Biochemist: The target is bacterial phosphoglycerate kinase, with the sequence: MGLDMYAMISDESFEREVDFKPGQDMGELHYWRKHPNLHGWMKTLYFEKGGEQQDFNCTPVTLTEADLARLEADIKAGNLPPTEGFFFGASDGSESEDDLAFIAKAREAIADGDTVFYYAWW

The starting nanobody is: QVQLVETGGGLVQPGGSLRLSCAASGFNFRYFGMGWARQVPGKGLEWVSYISKDGDTEYQSSVKGRFTISRDNAKSTVYLQMNSLKPEDTAVYYCARGSYSFVGGRFALSPEAWGQGTQVTVSS

In silico complex, binder last:
């Protein structure tokens, strides 16, 4: 029970950037547990891309190079949105180094032609 | 597309050693775990060893302490060093990519890509 957060890597091209069904043959690029402020950032992105699942639970959003550049800037500026949820735990600021390592990996994967998407459940 | 090519099999006496290699291509190797399975004559396919994308290893109890799995991300290659070989290790050894499938709202390890196999025979 609690917020589990994944970034997955796939060689599949999806027709939508949100609310697609993940397929098979995927790799796990990164994992977080109970980092609600990152989840909140992803939720904002999800709705900007036209996401339709109001609780942003069990549905994906793709991450492009432009998205990752924006995320990196927000992390470095300490600007992840404060976010709460019943099972989300709390972001305490110690996550920044891990978050930046994720971004570097995701940028490399995208440069190699793969799709990276975020998926979480709670 | 994803290709996995095993090499290094052969005939060896009991107590001998072999090193299997699996050259991988067509995917971002460093973000996938890799594994070895074997088809023992008269038995089904059985898991032998697994190494995660982060280098964590697991072994079937019958090979633990004798076999070592390793990976080289720069060469996109996974290895299985097999020492102290026994006649019961005789099998076709297959390399597999440790990929995930989306099942029931969750990601489950479900290898889909396999190599063609390499024969290992341990006999006097």
């Amino acid at each position: 029970m609690g917020l589990d957060m994944y970034a997955m890597i796939s060689d599949e091209s999806f027709e939508r950037e949100v609310d697609f069904k993940p397929g098979q043959d995927m790799g796990e690029l990164h994992y977080w547990r109970k980092h609600p402020n990152l989840h909140g950032w992803m939720k904002t992105l999800y709705f900007e891309k036209g996401g339709e699942q109001q609780d942003f639970n069990c549905t994906p959003v793709t991450l492009t190079e432009a998205d990752l550049a924006r995320l990196e800037a927000d992390i470095k500026a300490g600007n992840l949105p404060p976010t709460e949820g019943f099972f989300f735990g709390a972001s305490d600021g110690s996550e920044s180094e891990d978050d930046l390592a994720f971004i570097a990996k995701a940028r490399e994967a995208i440069a190699d032609g793969d799709t990276v998407f975020y998926y979480a459940w709670w | 597309q994803v290709q996995l090519v095993e090499t290094g099999g052969g005939l060896v006496q009991p107590g001998g050693s072999l090193r299997l290699s699996c050259a991988a291509s067509g995917f971002n190797f460093r973000y996938f775990g890799m594994g070895w399975a074997r088809q023992v004559p008269g038995k089904g396919l059985e898991w032998v060893s697994y190494i995660s994308k982060d280098g964590d290893t697991e072994y079937q109890s019958s090979v633990k302490g004798r076999f070592t799995i390793s990976r080289d991300n720069a060469k996109s290659t996974v290895y299985l060093q097999m020492n102290s070989l026994k006649p019961e290790d005789t099998a076709v050894y297959y390399c597999a990519r440790g990929s995930y499938s989306f099942v029931g709202g969750r990601f489950a390890l479900s290898p889909e890509a396999w190599g063609q196999g390499t024969q290992v025979t341990v006999s006097s």

Structural biologist: All the structures and effects on binding here are computed, so they are plausible estimates rather than measurements.

Biochemist: Numbering sequentially along each chain, what does F102V in the binder's CDR3 do?

Structural biologist: Predicted binding is essentially unchanged, so the starting sequence remains the working design. Phenylalanine rests against the target's P22 and Y119 and forms a backbone hydrogen bond with G23. Valine keeps only P22. Contacts elsewhere are both gained and lost, and they don't clearly explain the tolerance.

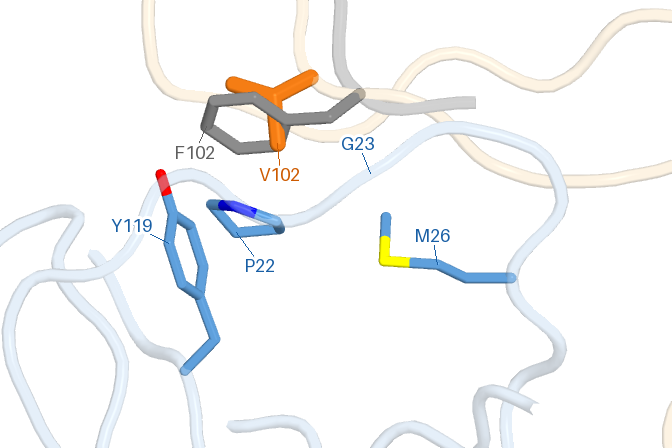
F102V, with the old side chain in gray, the new one in orange, and target residues P22, G23, M26 and Y119 in blue. Each close-up shows one of several predicted models, with close polar atoms joined by dashes; only those that persist from model to model count as bonds in the text.

Biochemist: What about Y100Q, in the same loop?

Structural biologist: The calculation disfavors it. Tyrosine lies against the target's M8, while its backbone hydrogen-bonds to those of D25 and M26. The variant cannot be placed reliably, so I can only infer that flexible, polar glutamine is a poor substitute for a ring beside methionine.

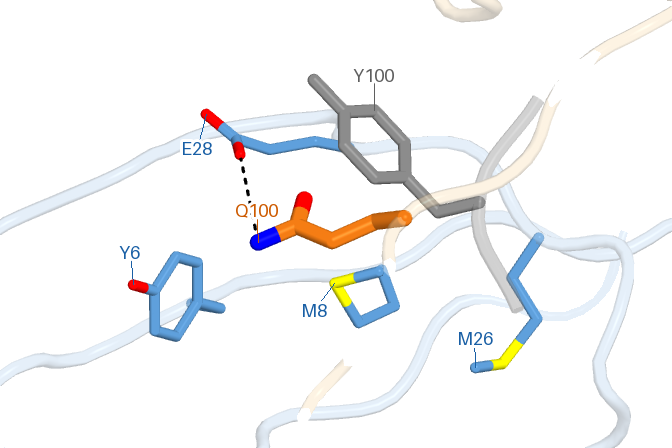
Y100Q, with target residues Y6, M8, M26 and E28.

Biochemist: And F107L, further along CDR3?

Structural biologist: That variant is expected to be a weaker binder. Phenylalanine sits among the target's Y6, M8, M26, F117, Y119 and W121, a patch of aromatics and methionines. Leucine is also hydrophobic but may be too small to cover it, though the variant's position is too uncertain to tell.

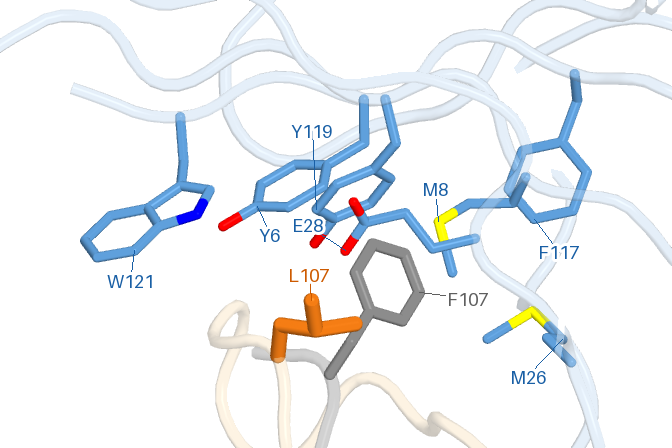
F107L, with target residues including Y6, M8, M26, F117, Y119 and W121.

Biochemist: How does S101I in CDR3 fare?

Structural biologist: The predicted effect is negative. Serine touches the target's Q24, between two binder residues that make backbone hydrogen bonds to the target. A bulky, branched isoleucine might disturb that stretch, but there is no dependable structure of the variant complex to confirm it.

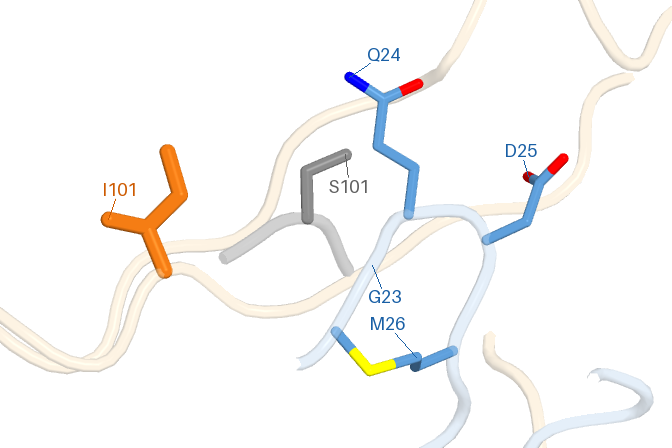
S101I, laid onto the earlier design's pose, with target residues G23, Q24, D25 and M26.

Biochemist: What happens with F102Y?

Structural biologist: Predicted binding is improved, and the edit enters the working design. Tyrosine preserves the contacts with the target's P22, G23 and Y119 and adds a hydrogen bond to Y119. Since valine is tolerated here, the benefit probably comes from the new hydroxyl more than from the ring itself.

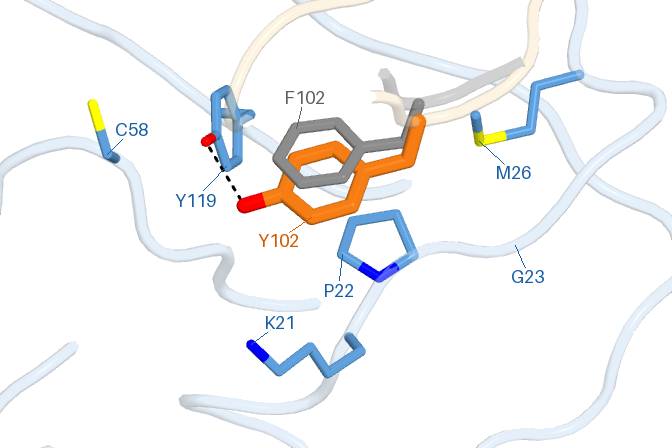
F102Y, with target residues including K21, P22, G23 and Y119.

Biochemist: What does N28D do in CDR1?

Structural biologist: It makes the nanobody far less likely to bind, by the model. Asparagine touches the target's I9 and hydrogen-bonds to its D112. Aspartate has a similar shape, but would replace a hydrogen bond donor with a negative charge beside another. Repulsion is a reasonable guess, although no trustworthy placement emerges.

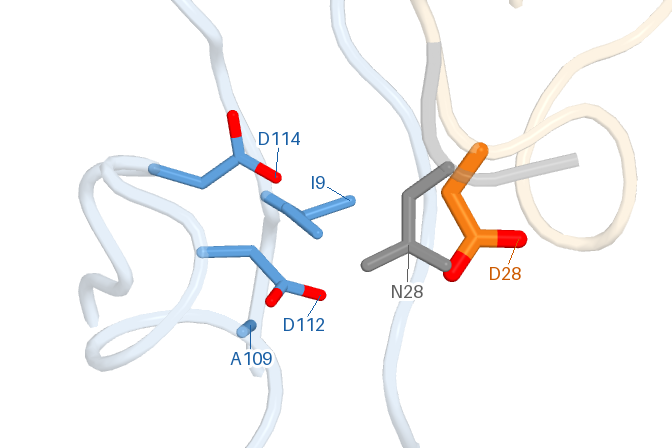
N28D, with target residues I9, A109, D112 and D114.

Biochemist: And G105I, back in CDR3?

Structural biologist: It is strongly disfavored by the calculation. The glycine backbone hydrogen-bonds to the target's Y119, whereas isoleucine makes no lasting contact. The binder's Y102 also loses its bonds to the target's G23 and Y119, and S101 leaves the target's Q24. Branching so near the backbone may distort the loop.

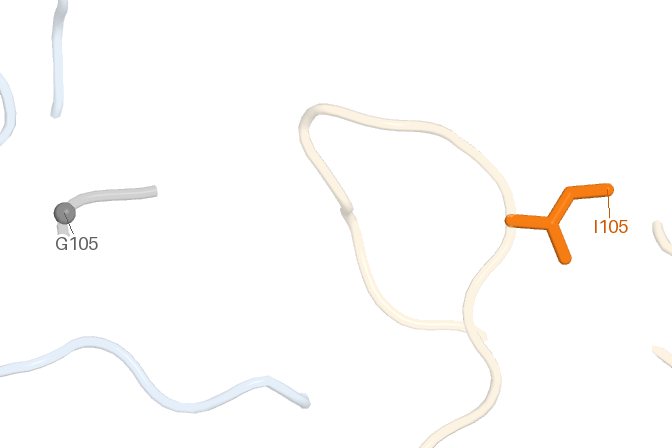
G105I, with the old binder laid onto the new pose and no target residue near enough to draw.

Biochemist: What about its neighbor, R106Y?

Structural biologist: Predicted binding is reduced. Arginine lies against the target's W121, which tyrosine only grazes. A long, positively charged side chain can interact well with a tryptophan ring, and that may be what tyrosine cannot reproduce.

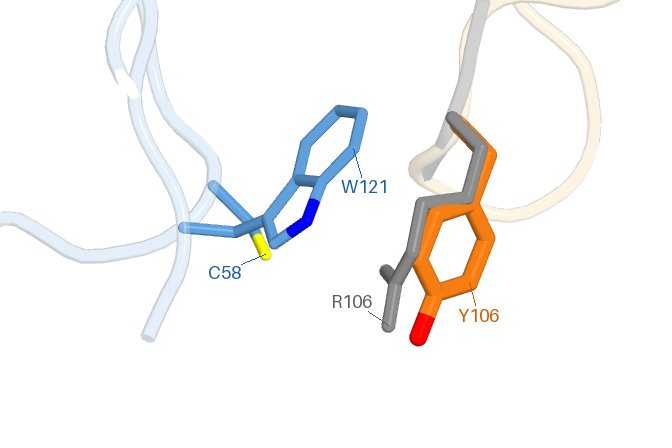
R106Y, with target residues C58 and W121.

Biochemist: How does F107L behave with Y102 in the binder?

Structural biologist: Its predicted effect is negative here too. In this design phenylalanine reaches the target's Y6, M8, M26, F117 and Y119, and leucine retains just M8 and Y119. The binder's Y102 also loses its hydrogen bond to Y119, suggesting that the ring helps position the surrounding loop.

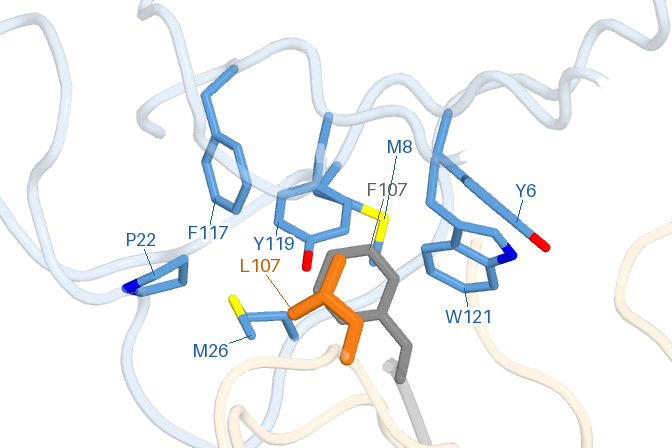
F107L, with target residues Y6, M8, P22, M26, F117, Y119 and W121.

Biochemist: What comes of G98Y, near the start of CDR3?

Structural biologist: The calculation favors it, so it joins F102Y in the working design. Neither residue touches the target consistently, and the binder's E112 stops resting against the target's D25. The contacts don't explain the gain. Replacing a flexible glycine might steady the loop, but that is conjecture.

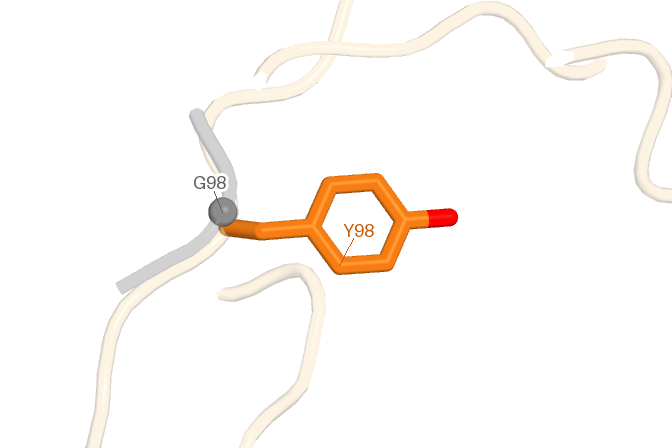
G98Y, with no target residue near enough to draw.

Biochemist: And S99E, one position along?

Structural biologist: This variant is less likely to bind, by the model. Serine hydrogen-bonds to the target's D25, while glutamate gives up that bond and puts a like charge beside it. The salt bridge from the binder's R97 to D25 also disappears. New hydrogen bonds to the target's E28 and Q24 apparently don't compensate.

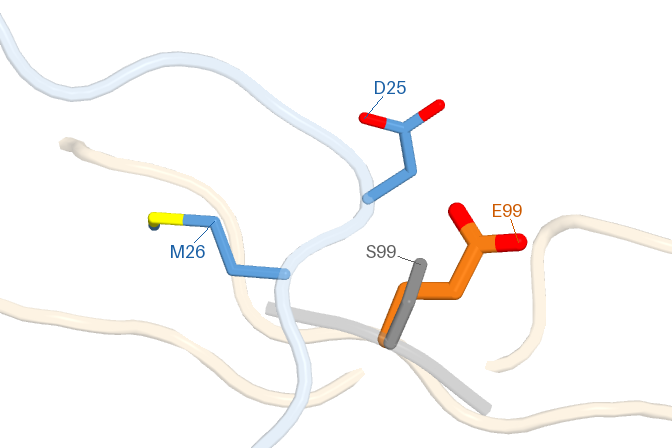
S99E, with target residues D25 and M26.

Biochemist: What is the effect of Y31L in CDR1?

Structural biologist: Predicted binding is sharply reduced. Tyrosine spans the target's I9, E28, L29 and K105 and makes a backbone hydrogen bond with E28. Leucine holds only the hydrophobic pair, I9 and L29, and the binder's N28 slips off I9. The site seems to need tyrosine's reach and mixed polarity.

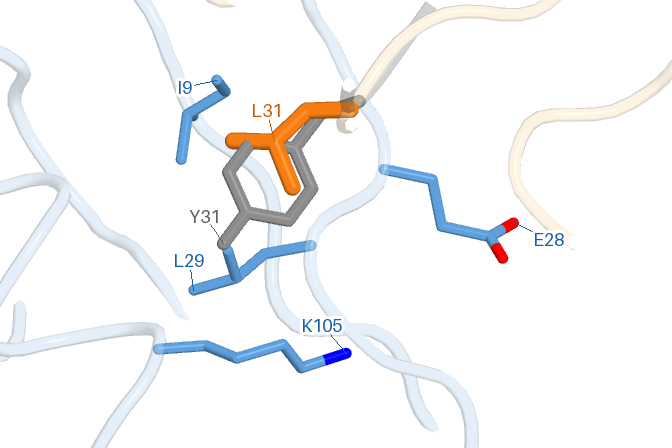
Y31L, with target residues I9, E28, L29 and K105.

Biochemist: How about R97D, at the base of CDR3?

Structural biologist: A weaker binder is expected. Arginine forms a salt bridge with the target's D25, while the short, negative aspartate finds no stable partner on the target. Losing that charge pairing is the likely cost.

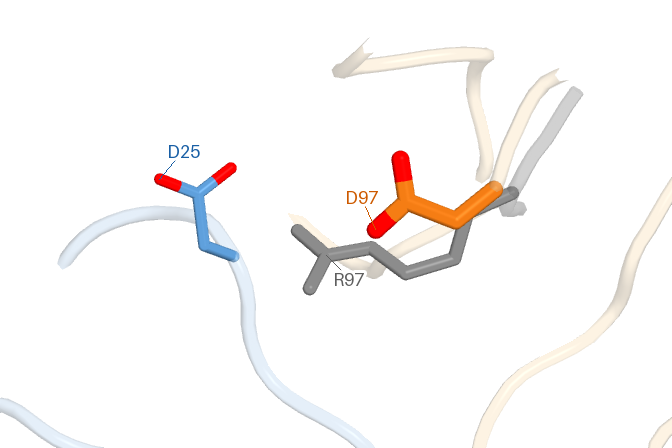
R97D, with target residue D25.

Biochemist: What does G105Y do?

Structural biologist: The predicted effect is positive, and the working design takes it on. Tyrosine keeps the backbone hydrogen bond to the target's Y119 and adds contact with its C58, while the binder's F107 regains the target's W121. So the position has room for bulk. Tyrosine branches further from the backbone than isoleucine, which may let the loop hold its shape.

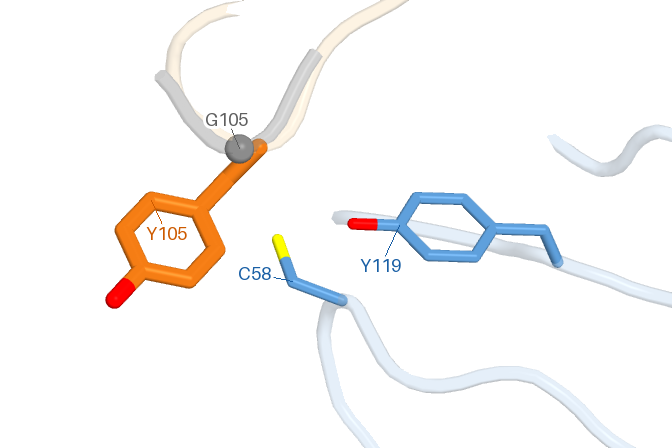
G105Y, with target residues C58 and Y119.

Biochemist: And F107L, now that the binder also carries Y98 and Y105?

Structural biologist: It is again disfavored by the calculation. Leucine stays against the target's Y6, M8, Y119 and W121 but gives up P22, M26 and F117. The bond from the binder's Y102 to Y119 breaks once more. The binder's Y100 picks up the target's Y6 and E28, seemingly too little to offset those losses.

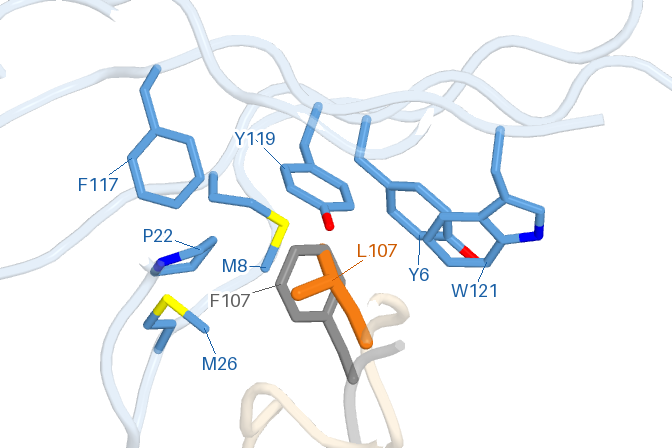
F107L, shown with the target's Y6, M8, P22, M26, F117, Y119 and W121.

Biochemist: Which design ranks highest overall?

Structural biologist: The one combining G98Y, F102Y and G105Y. It is expected to be a much stronger binder than the start, and its interface is predicted with confidence. Its sequence is: QVQLVETGGGLVQPGGSLRLSCAASGFNFRYFGMGWARQVPGKGLEWVSYISKDGDTEYQSSVKGRFTISRDNAKSTVYLQMNSLKPEDTAVYYCARYSYSYVGYRFALSPEAWGQGTQVTVSS

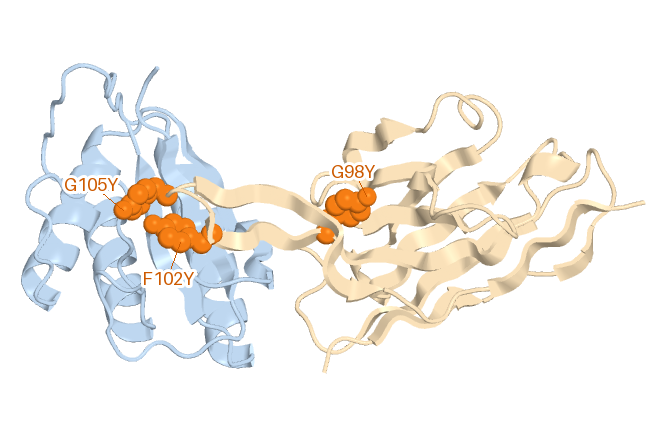
The whole final complex, with the target in pale blue, the binder in pale orange, and the G98Y, F102Y and G105Y side chains as orange spheres.

Biochemist: What does this target want from a binder?

Structural biologist: The predictions favor aromatic side chains at the main contacts. Binder F107 covers the target's patch of aromatics and methionines, Y100 lies on the target's M8 and M26, and Y31 reaches from the target's I9 to its K105. Tyrosine is also preferred at binder position 102, where it hydrogen-bonds to the target's Y119, at 105, where it meets the target's C58, and at 98, for unclear reasons.

Around those, the model favors partners suited to the target's acidic residues: a positive R97 and a small, hydrogen-bonding S99 for its D25, and a neutral N28 near its D112. It also prefers keeping the binder's small S101, and R106 against the target's W121.

The changes to avoid, by these predictions, are acidic side chains at binder positions 28, 97 and 99, leucine at 31 or 107, glutamine at 100, tyrosine at 106, and isoleucine at 101 or 105, where the loop's backbone runs close to the target.